The starting design was an 84-residue helical minibinder, modelled against a bacterial DUF3303 domain-containing protein. It met the target mainly through its first and fourth helices, with a little help from the third helix and the loop after it. Nothing here was measured in a binding experiment: every structure and outcome came from computational prediction.

The target sequence: MQTYIVHWQFPDQESHMQGAEAFAGFVEGGCEGDEFDGFKVLNRVVNPEGANGWAIVESSNHQNIWKWSSIWVDNFGVEIEVTPVLTDKEFLSVHKEIAAASN

The starting binder sequence: PDFRNESRLDRRRRLAAERLLRGDGEEARSARQIFRLLRRVDRGEISEAEAFRRATNPSLFAILAVSYRNSSDDLKALIAELLQ

A model of the two together, with the target as the first chain:
């Protein structure tokens, strides 16, 4: 499992209006799909003024991130950017390893 | 159904429906259930609230309901053909 930031952007007002309505219902339905084997949404924030938002996810691979996002892309044309990141713990672990190798 | 003048969003939804409804996994089975419910809503047989309560995956229902409600009549006809 690795950590990623996912940024989603609706490309126009029509997709945003429909996507926002769908997202409200998705949340009311219990967010089924936000967790499955090899994938979990850790946190999500929405920026309605920018028609976009961010999620921090854990995923075993890129394929599971696509499985998670594909229904939104396919039905609303949302644009997705995925950035691999490190948690504080992961950063510190690698940092210490690098420091040890330098000595 | 006639797709010569479909929007880009309608095209995405058409290709997605074809791919999803022709599958044989759990998501495809859920999607078929959901679209059958939405067709009943469209015919006035049940309310959308009742369809939501019947859906085994209500989060997926919410996504597809918005998509279906905003789909052209030609796309709805294609969905009906794919459900046969």

The binder's fourth helix supplied most of the interface. Near its beginning, S59 hydrogen-bonded to the backbone of target residues F26, G29, C31 and E32. In the middle, the binder's I63 nestled against a hydrophobic patch made of the target's F26, I71, W72 and F76, while V66 lay against target Q18, E21, A22 and F76. The far end was polar: binder S67 hydrogen-bonded to target N75, binder R69 formed a salt bridge with target E21, and binder N70 hydrogen-bonded to target Q18.

The first helix covered the neighboring surface. Its L9, R12 and A16 rested on the target's F76, G77 and D74, respectively. Its R13 linked target Q18 to the backbone of target N75 through hydrogen bonds, and its R19 formed a salt bridge with target D74. This binder served as the initial template, meaning the best design so far, from which each new design was made and against which it was judged.

Replacing V with H at position 66 gave a far poorer predicted binder. The histidine stayed against target E21 and A22 and hydrogen-bonded to the E21 backbone, but gave up the valine's contacts with target Q18 and F76. Nearby, binder I63 lost target F76, and both the R69 salt bridge and the N70 hydrogen bond disappeared. A larger, polar ring probably fitted badly in a spot that suited a branched hydrocarbon, and the replacement was dropped.

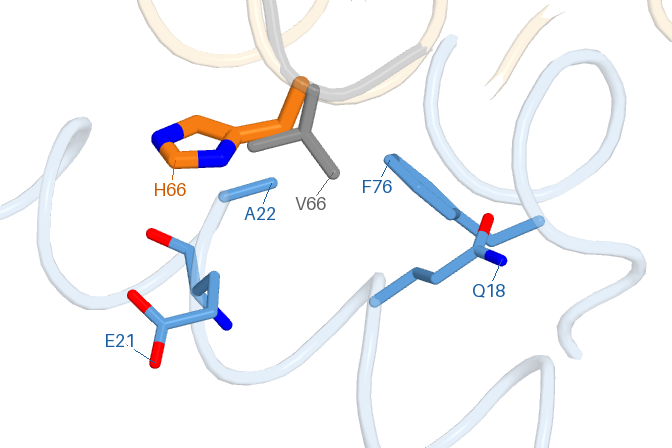
V to H at position 66 beside target Q18, E21, A22 and F76, with the old side chain in gray, the new one in orange and target residues in blue. Throughout, dashed lines are the polar contacts of just the one model drawn; the description keeps to bonds found in a majority of the models.

With R to Y at position 13, the design ranked far lower than the template. Tyrosine still hydrogen-bonded to target Q18 and lay against Q18, N75 and F76, but the arginine's bond to the N75 backbone was gone. Binder R12 picked up target N75 and F76, whereas binder L9 lost F76, I63 lost F26, and S59 lost its bond to G29. The rigid ring seemed unable to span both polar partners as the flexible arginine had, so R13 stayed.

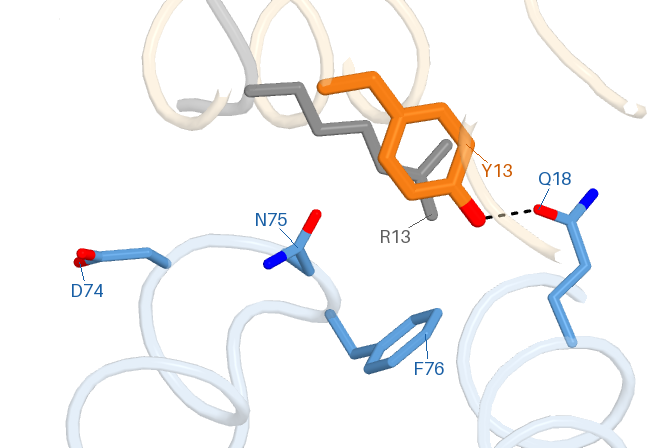
R to Y at position 13, with target Q18, D74, N75 and F76.

The next design combined L to H at position 9, A to V at position 62 and R to Y at position 69, and was far inferior by the score. Binder H9 still touched target F76, and V62 added target A22 to the alanine's contact with G25. Y69, however, had no lasting partner in place of the salt bridge to target E21. The binder's F52, N57 and P58 also came away from target G29 and E32. The missing charge pair or extra bulk beneath the helix could have mattered, but these effects were not separated, and none of the replacements was kept.

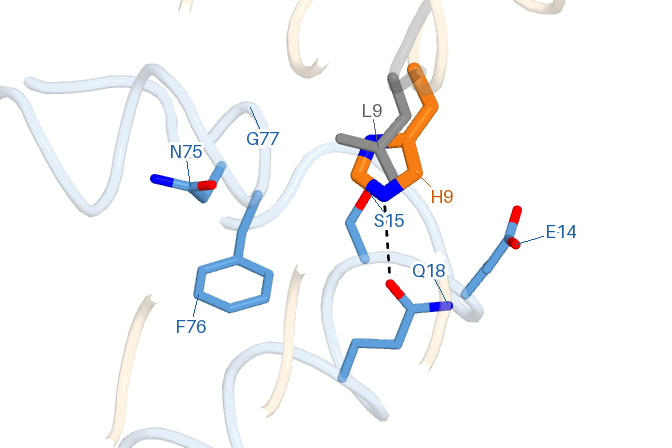
L to H at position 9, with target E14, S15, Q18, N75, F76 and G77.

Changing R to M at position 13 made the design rank worse. Methionine remained against target N75, but made neither of the arginine's hydrogen bonds, and binder N70 lost its bond to target Q18 too. Methionine is long and flexible, yet its side chain has no hydrogen-bond donor. Together with the tyrosine result, this suggested that arginine's polar tip mattered, especially its bond to the target backbone. The template was unchanged.

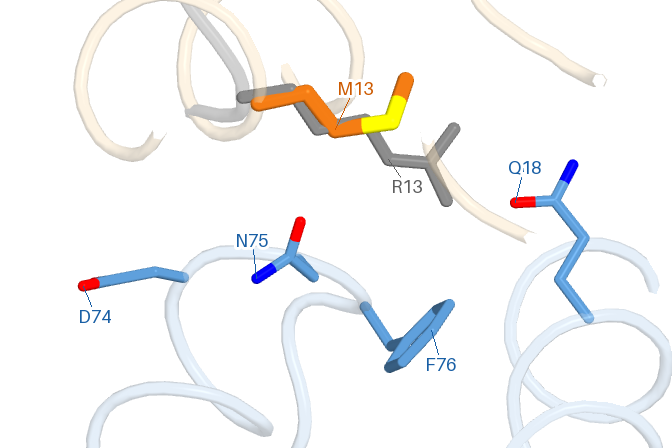
R to M at position 13, with target Q18, D74, N75 and F76.

A design carrying F to I at position 52 ranked about the same as the template. The phenylalanine, on the binder's third helix, had leaned on target G29, while isoleucine made no consistent contact with the target. That peripheral touch apparently contributed little. With no gain from the replacement, F52 was retained.

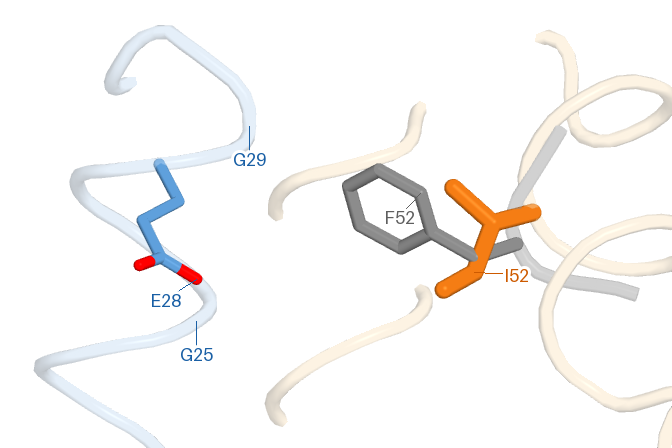
F to I at position 52, with target G25, E28 and G29.

N to H at position 70 left the ranking essentially unchanged. Histidine stayed against target Q18 without the asparagine's hydrogen bond, and binder I63 lost its contact with target F26. The hydrogen bond thus looked dispensable, perhaps because water can satisfy such polar groups about as well. The template kept N70.

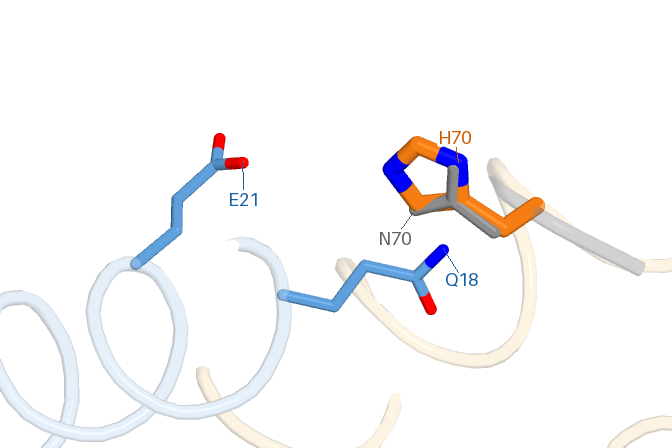
N to H at position 70, with target Q18 and E21.

V to I at position 66 produced a comparable predicted binder. Isoleucine met the same target residues as valine: Q18, E21, A22 and F76. Both side chains are branched and nonpolar, so the contrast with histidine suggested that this site could accept a little more volume if the shape and chemistry stayed similar. The extra carbon brought no clear advantage, and valine remained.

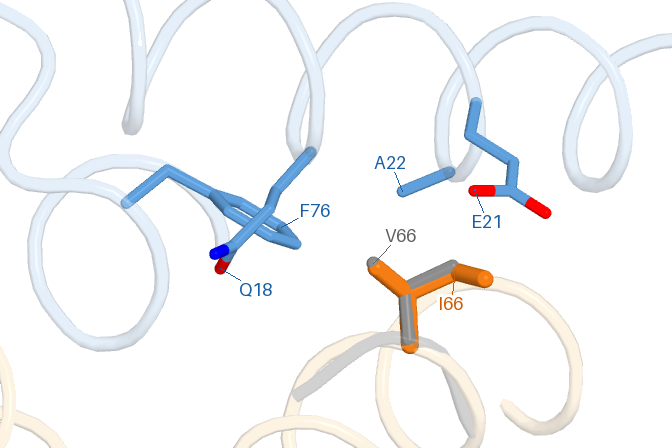
V to I at position 66, with target Q18, E21, A22 and F76.

Together, R to V at position 13, S to L at position 59 and I to Y at position 63 ranked far worse. The binder could no longer be placed reliably on the target, so no new contacts could be read. Chemically, valine and leucine could not supply the side-chain hydrogen bonds of binder R13 and S59, and tyrosine brought a bulky, hydroxyl-bearing ring to the position facing the hydrophobic patch. Any of these might have contributed, and all were discarded.

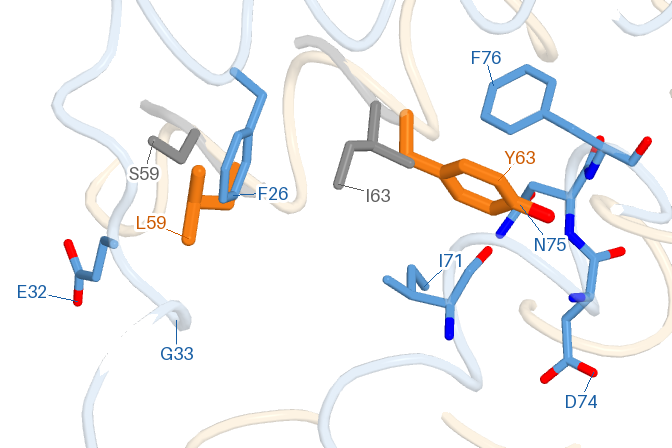
S to L at position 59 and I to Y at position 63, overlaid on the template's pose, with target F26, E32, G33, I71, D74, N75 and F76.

The design with T to D at position 56 was about level with the template by the score. In this binder loop, threonine and aspartate each only grazed target E32. Bringing a negative charge near a glutamate can be costly, but these side chains were probably too loosely associated for it to matter. T56 was left in place.

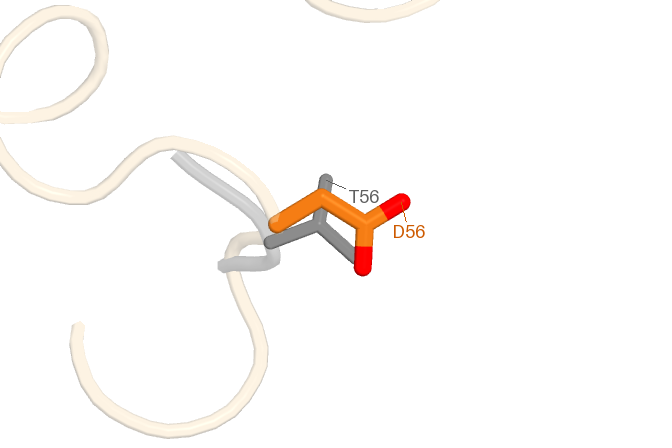
T to D at position 56, with no target residue near enough to be drawn.

A to Y at position 16 yielded a better predicted binder. The small alanine on the first helix had touched only target D74, whereas tyrosine extended across I71, D74 and N75. Binder L60 loosened its contact with target I71 in the process. The ring likely covered surface that a methyl group could not reach, including the nonpolar side chain of I71. This design became the template.

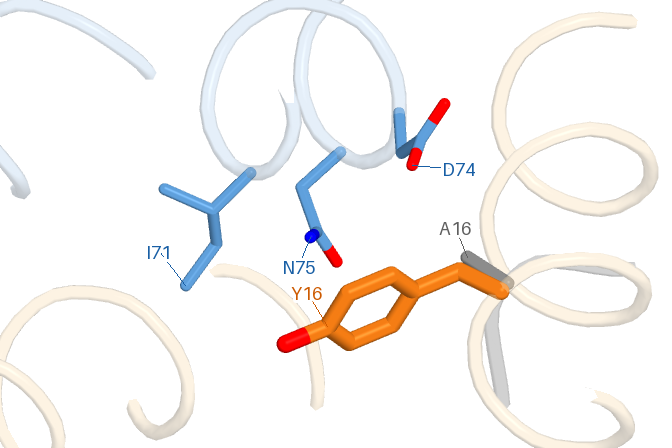
A to Y at position 16, with target I71, D74 and N75.

From there, Y to I at position 16, I to T at position 63 and N to T at position 70 gave a design that ranked far lower. Binder I16 held target I71 and D74 but not N75. T63 kept only target I71, losing the aromatic F26, W72 and F76, while T70 made a hydrogen bond to target Q18. The first helix also changed its contacts, among other things losing the salt bridge from R19 to target D74. A smaller, polar residue on the hydrophobic patch was a plausible cause, though it was not tested alone. The Y16 template stood.

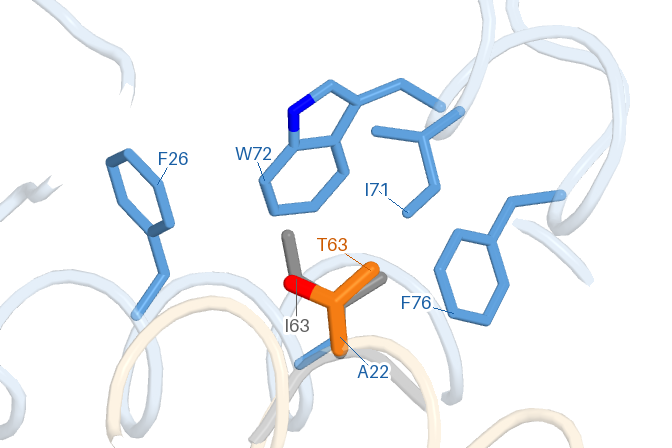
I to T at position 63, with target A22, F26, I71, W72 and F76.

N to L at position 57 ranked neither appreciably higher nor lower. The asparagine in this loop had rested on target E32, which leucine merely brushed. Meanwhile, the backbone of binder S59 gained a hydrogen bond to that same glutamate. The loss and gain may have offset each other, and the design was not adopted.

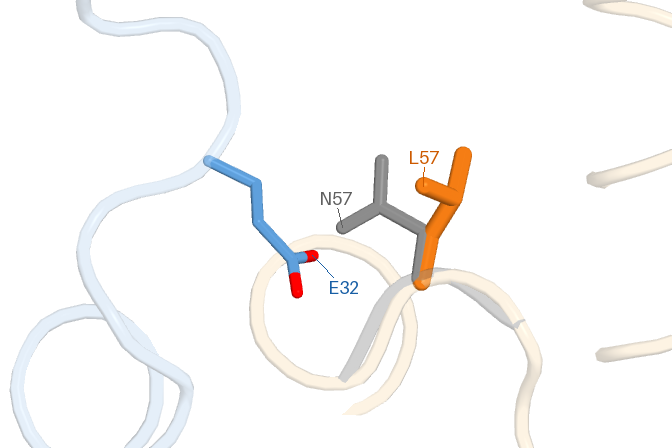
N to L at position 57, with target E32.

Combining R to G at position 13, R to A at position 19 and I to W at position 63 made a far poorer predicted binder. The prediction gave no trustworthy arrangement of the complex. Glycine and alanine removed the side chains that had bonded to target Q18, N75 and D74, and glycine also tends to destabilize helices. Tryptophan may have been too large for the space that isoleucine occupied. The blame could not be divided among them, and the template stayed as it was.

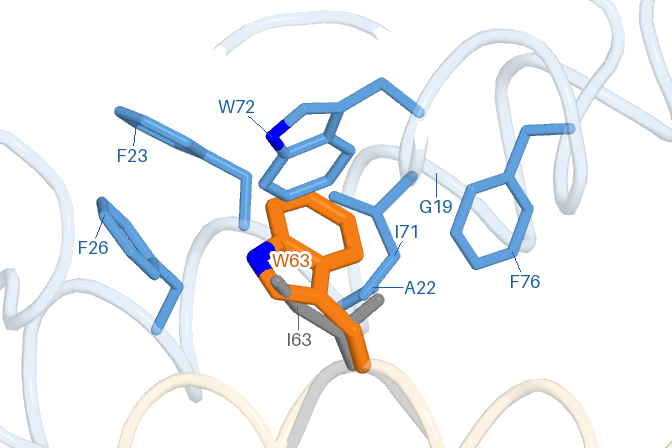
I to W at position 63, overlaid on the template's pose, with target G19, A22, F23, F26, I71, W72 and F76.

A design with A to S at position 28, N to L at position 57 and L to Y at position 60 was superior by the score. Position 28, on the second helix, had no regular target contact before or after, and L57 again only skimmed target E32. Where binder L60 had scarcely reached target I71, Y60 lay against both I71 and G33. Binder P58 gained contact with target E32, while S59 settled against target G29 and bonded through its own backbone to E32. Since the replacement at 57 had been neutral alone, the tyrosine's broader coverage was an appealing explanation, but no design isolated it. All three replacements passed into the new template.

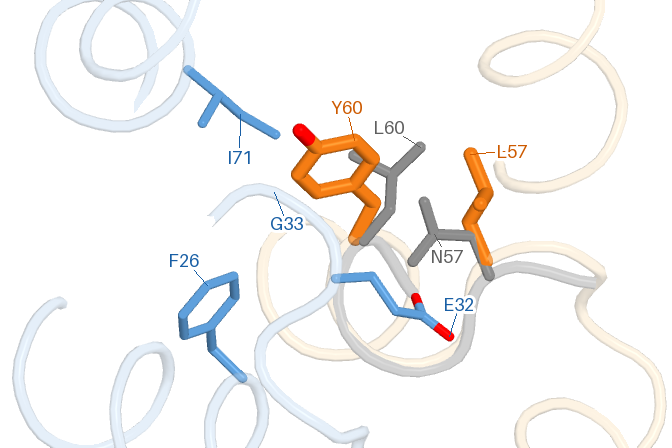
L to Y at position 60 and N to L at position 57, with target F26, E32, G33 and I71.

On that template, L to F at position 9 ranked lower. Leucine had sat against target E14 and F76; phenylalanine kept F76 but traded E14 for S15. Across the interface, binder S59 lost its close fit against target C31. The larger ring may have shifted the binder's seating, although these modest changes did not clearly explain the outcome. L9 was kept.

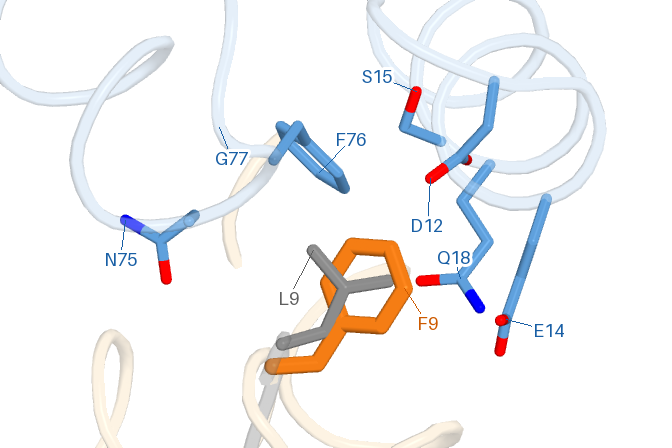
L to F at position 9, with nearby target residues including E14, S15, Q18 and F76.

L to M at position 64, S to T at position 67 and R to H at position 69 were jointly inferior by the score. Binder M64 kept only a glancing touch on target I71, where leucine had made proper contact. T67 lay against target N75 and F76 but lacked the serine's hydrogen bond to N75, and H69 offered nothing lasting in place of the salt bridge to target E21. Binder R12 gained a bond to the backbone of target V73, and I63 reached target A22. The losses seemed to outweigh those gains, though no single replacement could be held responsible, and none was carried forward.

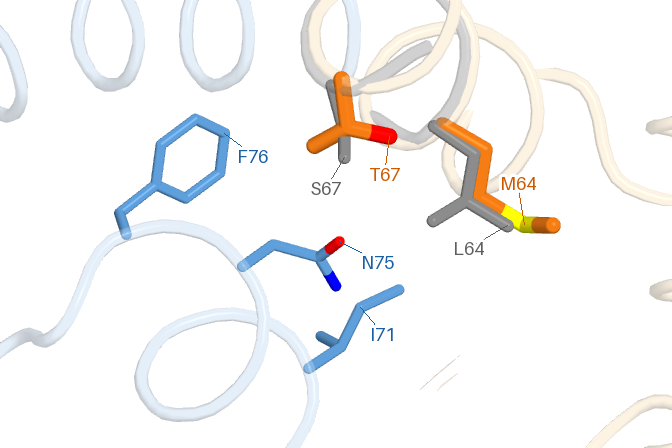
S to T at position 67 and L to M at position 64, with target I71, N75 and F76.

With L to S at position 9, S to D at position 59 and I to V at position 63, the design ranked far worse. Binder S9 left target E14 and F76 and hardly reached N75. D59 touched target F26 and G33 but made none of the serine's hydrogen bonds. V63 retained target I71, W72 and F76 while exchanging F26 for N75, and binder Y60 lost target G33. A charged aspartate cannot donate a hydrogen bond as a serine hydroxyl can, which may have made it a poor partner for this stretch of backbone. The smaller side chains at 9 and 63 could also have contributed, and the design was set aside.

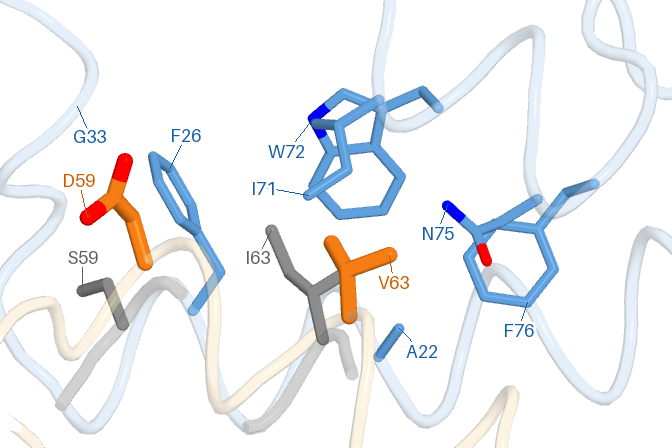
S to D at position 59 and I to V at position 63, with target A22, F26, G33, I71, W72, N75 and F76.

The best design overall therefore carried A to Y at position 16, A to S at position 28, N to L at position 57 and L to Y at position 60. It ranked far higher than the starting design, and its interface was predicted with confidence.

Its sequence: PDFRNESRLDRRRRLYAERLLRGDGEESRSARQIFRLLRRVDRGEISEAEAFRRATLPSYFAILAVSYRNSSDDLKALIAELLQ

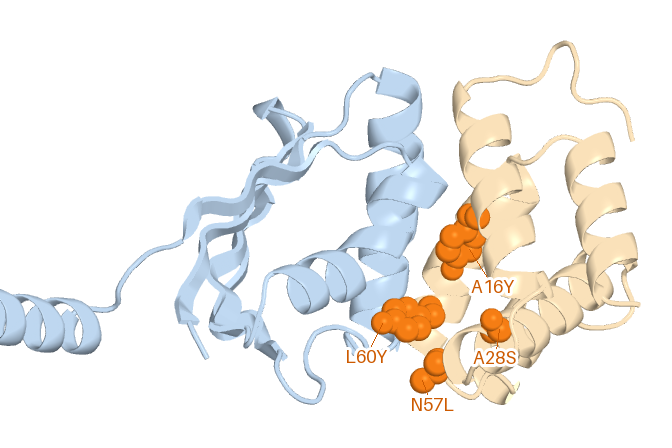
The whole final complex, with the target in pale blue, the binder in pale orange and the side chains that differ from the start as orange spheres.

For this target, the predictions favored a nonpolar center flanked by well-placed polar groups. The center used branched hydrophobic side chains: isoleucine at binder position 63 against target F26, I71, W72 and F76, and valine or isoleucine at 66. On one flank, serine at 59 bonded to the target backbone between F26 and E32. On the other, arginine at 13 joined target Q18 and N75. The best design also kept R19 and R69 opposite target D74 and E21, and S67 beside target N75, although these, like positions 59 and 63, were only ever changed in combinations. Gains came with wider coverage around target I71, from tyrosine at 16 and possibly tyrosine at 60.

The predictions argued against histidine at binder position 66, tyrosine or methionine at 13, and phenylalanine in place of leucine at 9, and every combination that altered S59 or I63 ranked far worse. The single replacements at 52, 56, 57 and 70 made little difference. Overall, they favored preserving the hydrophobic center and its polar anchors while extending side chains onto the neighboring target surface.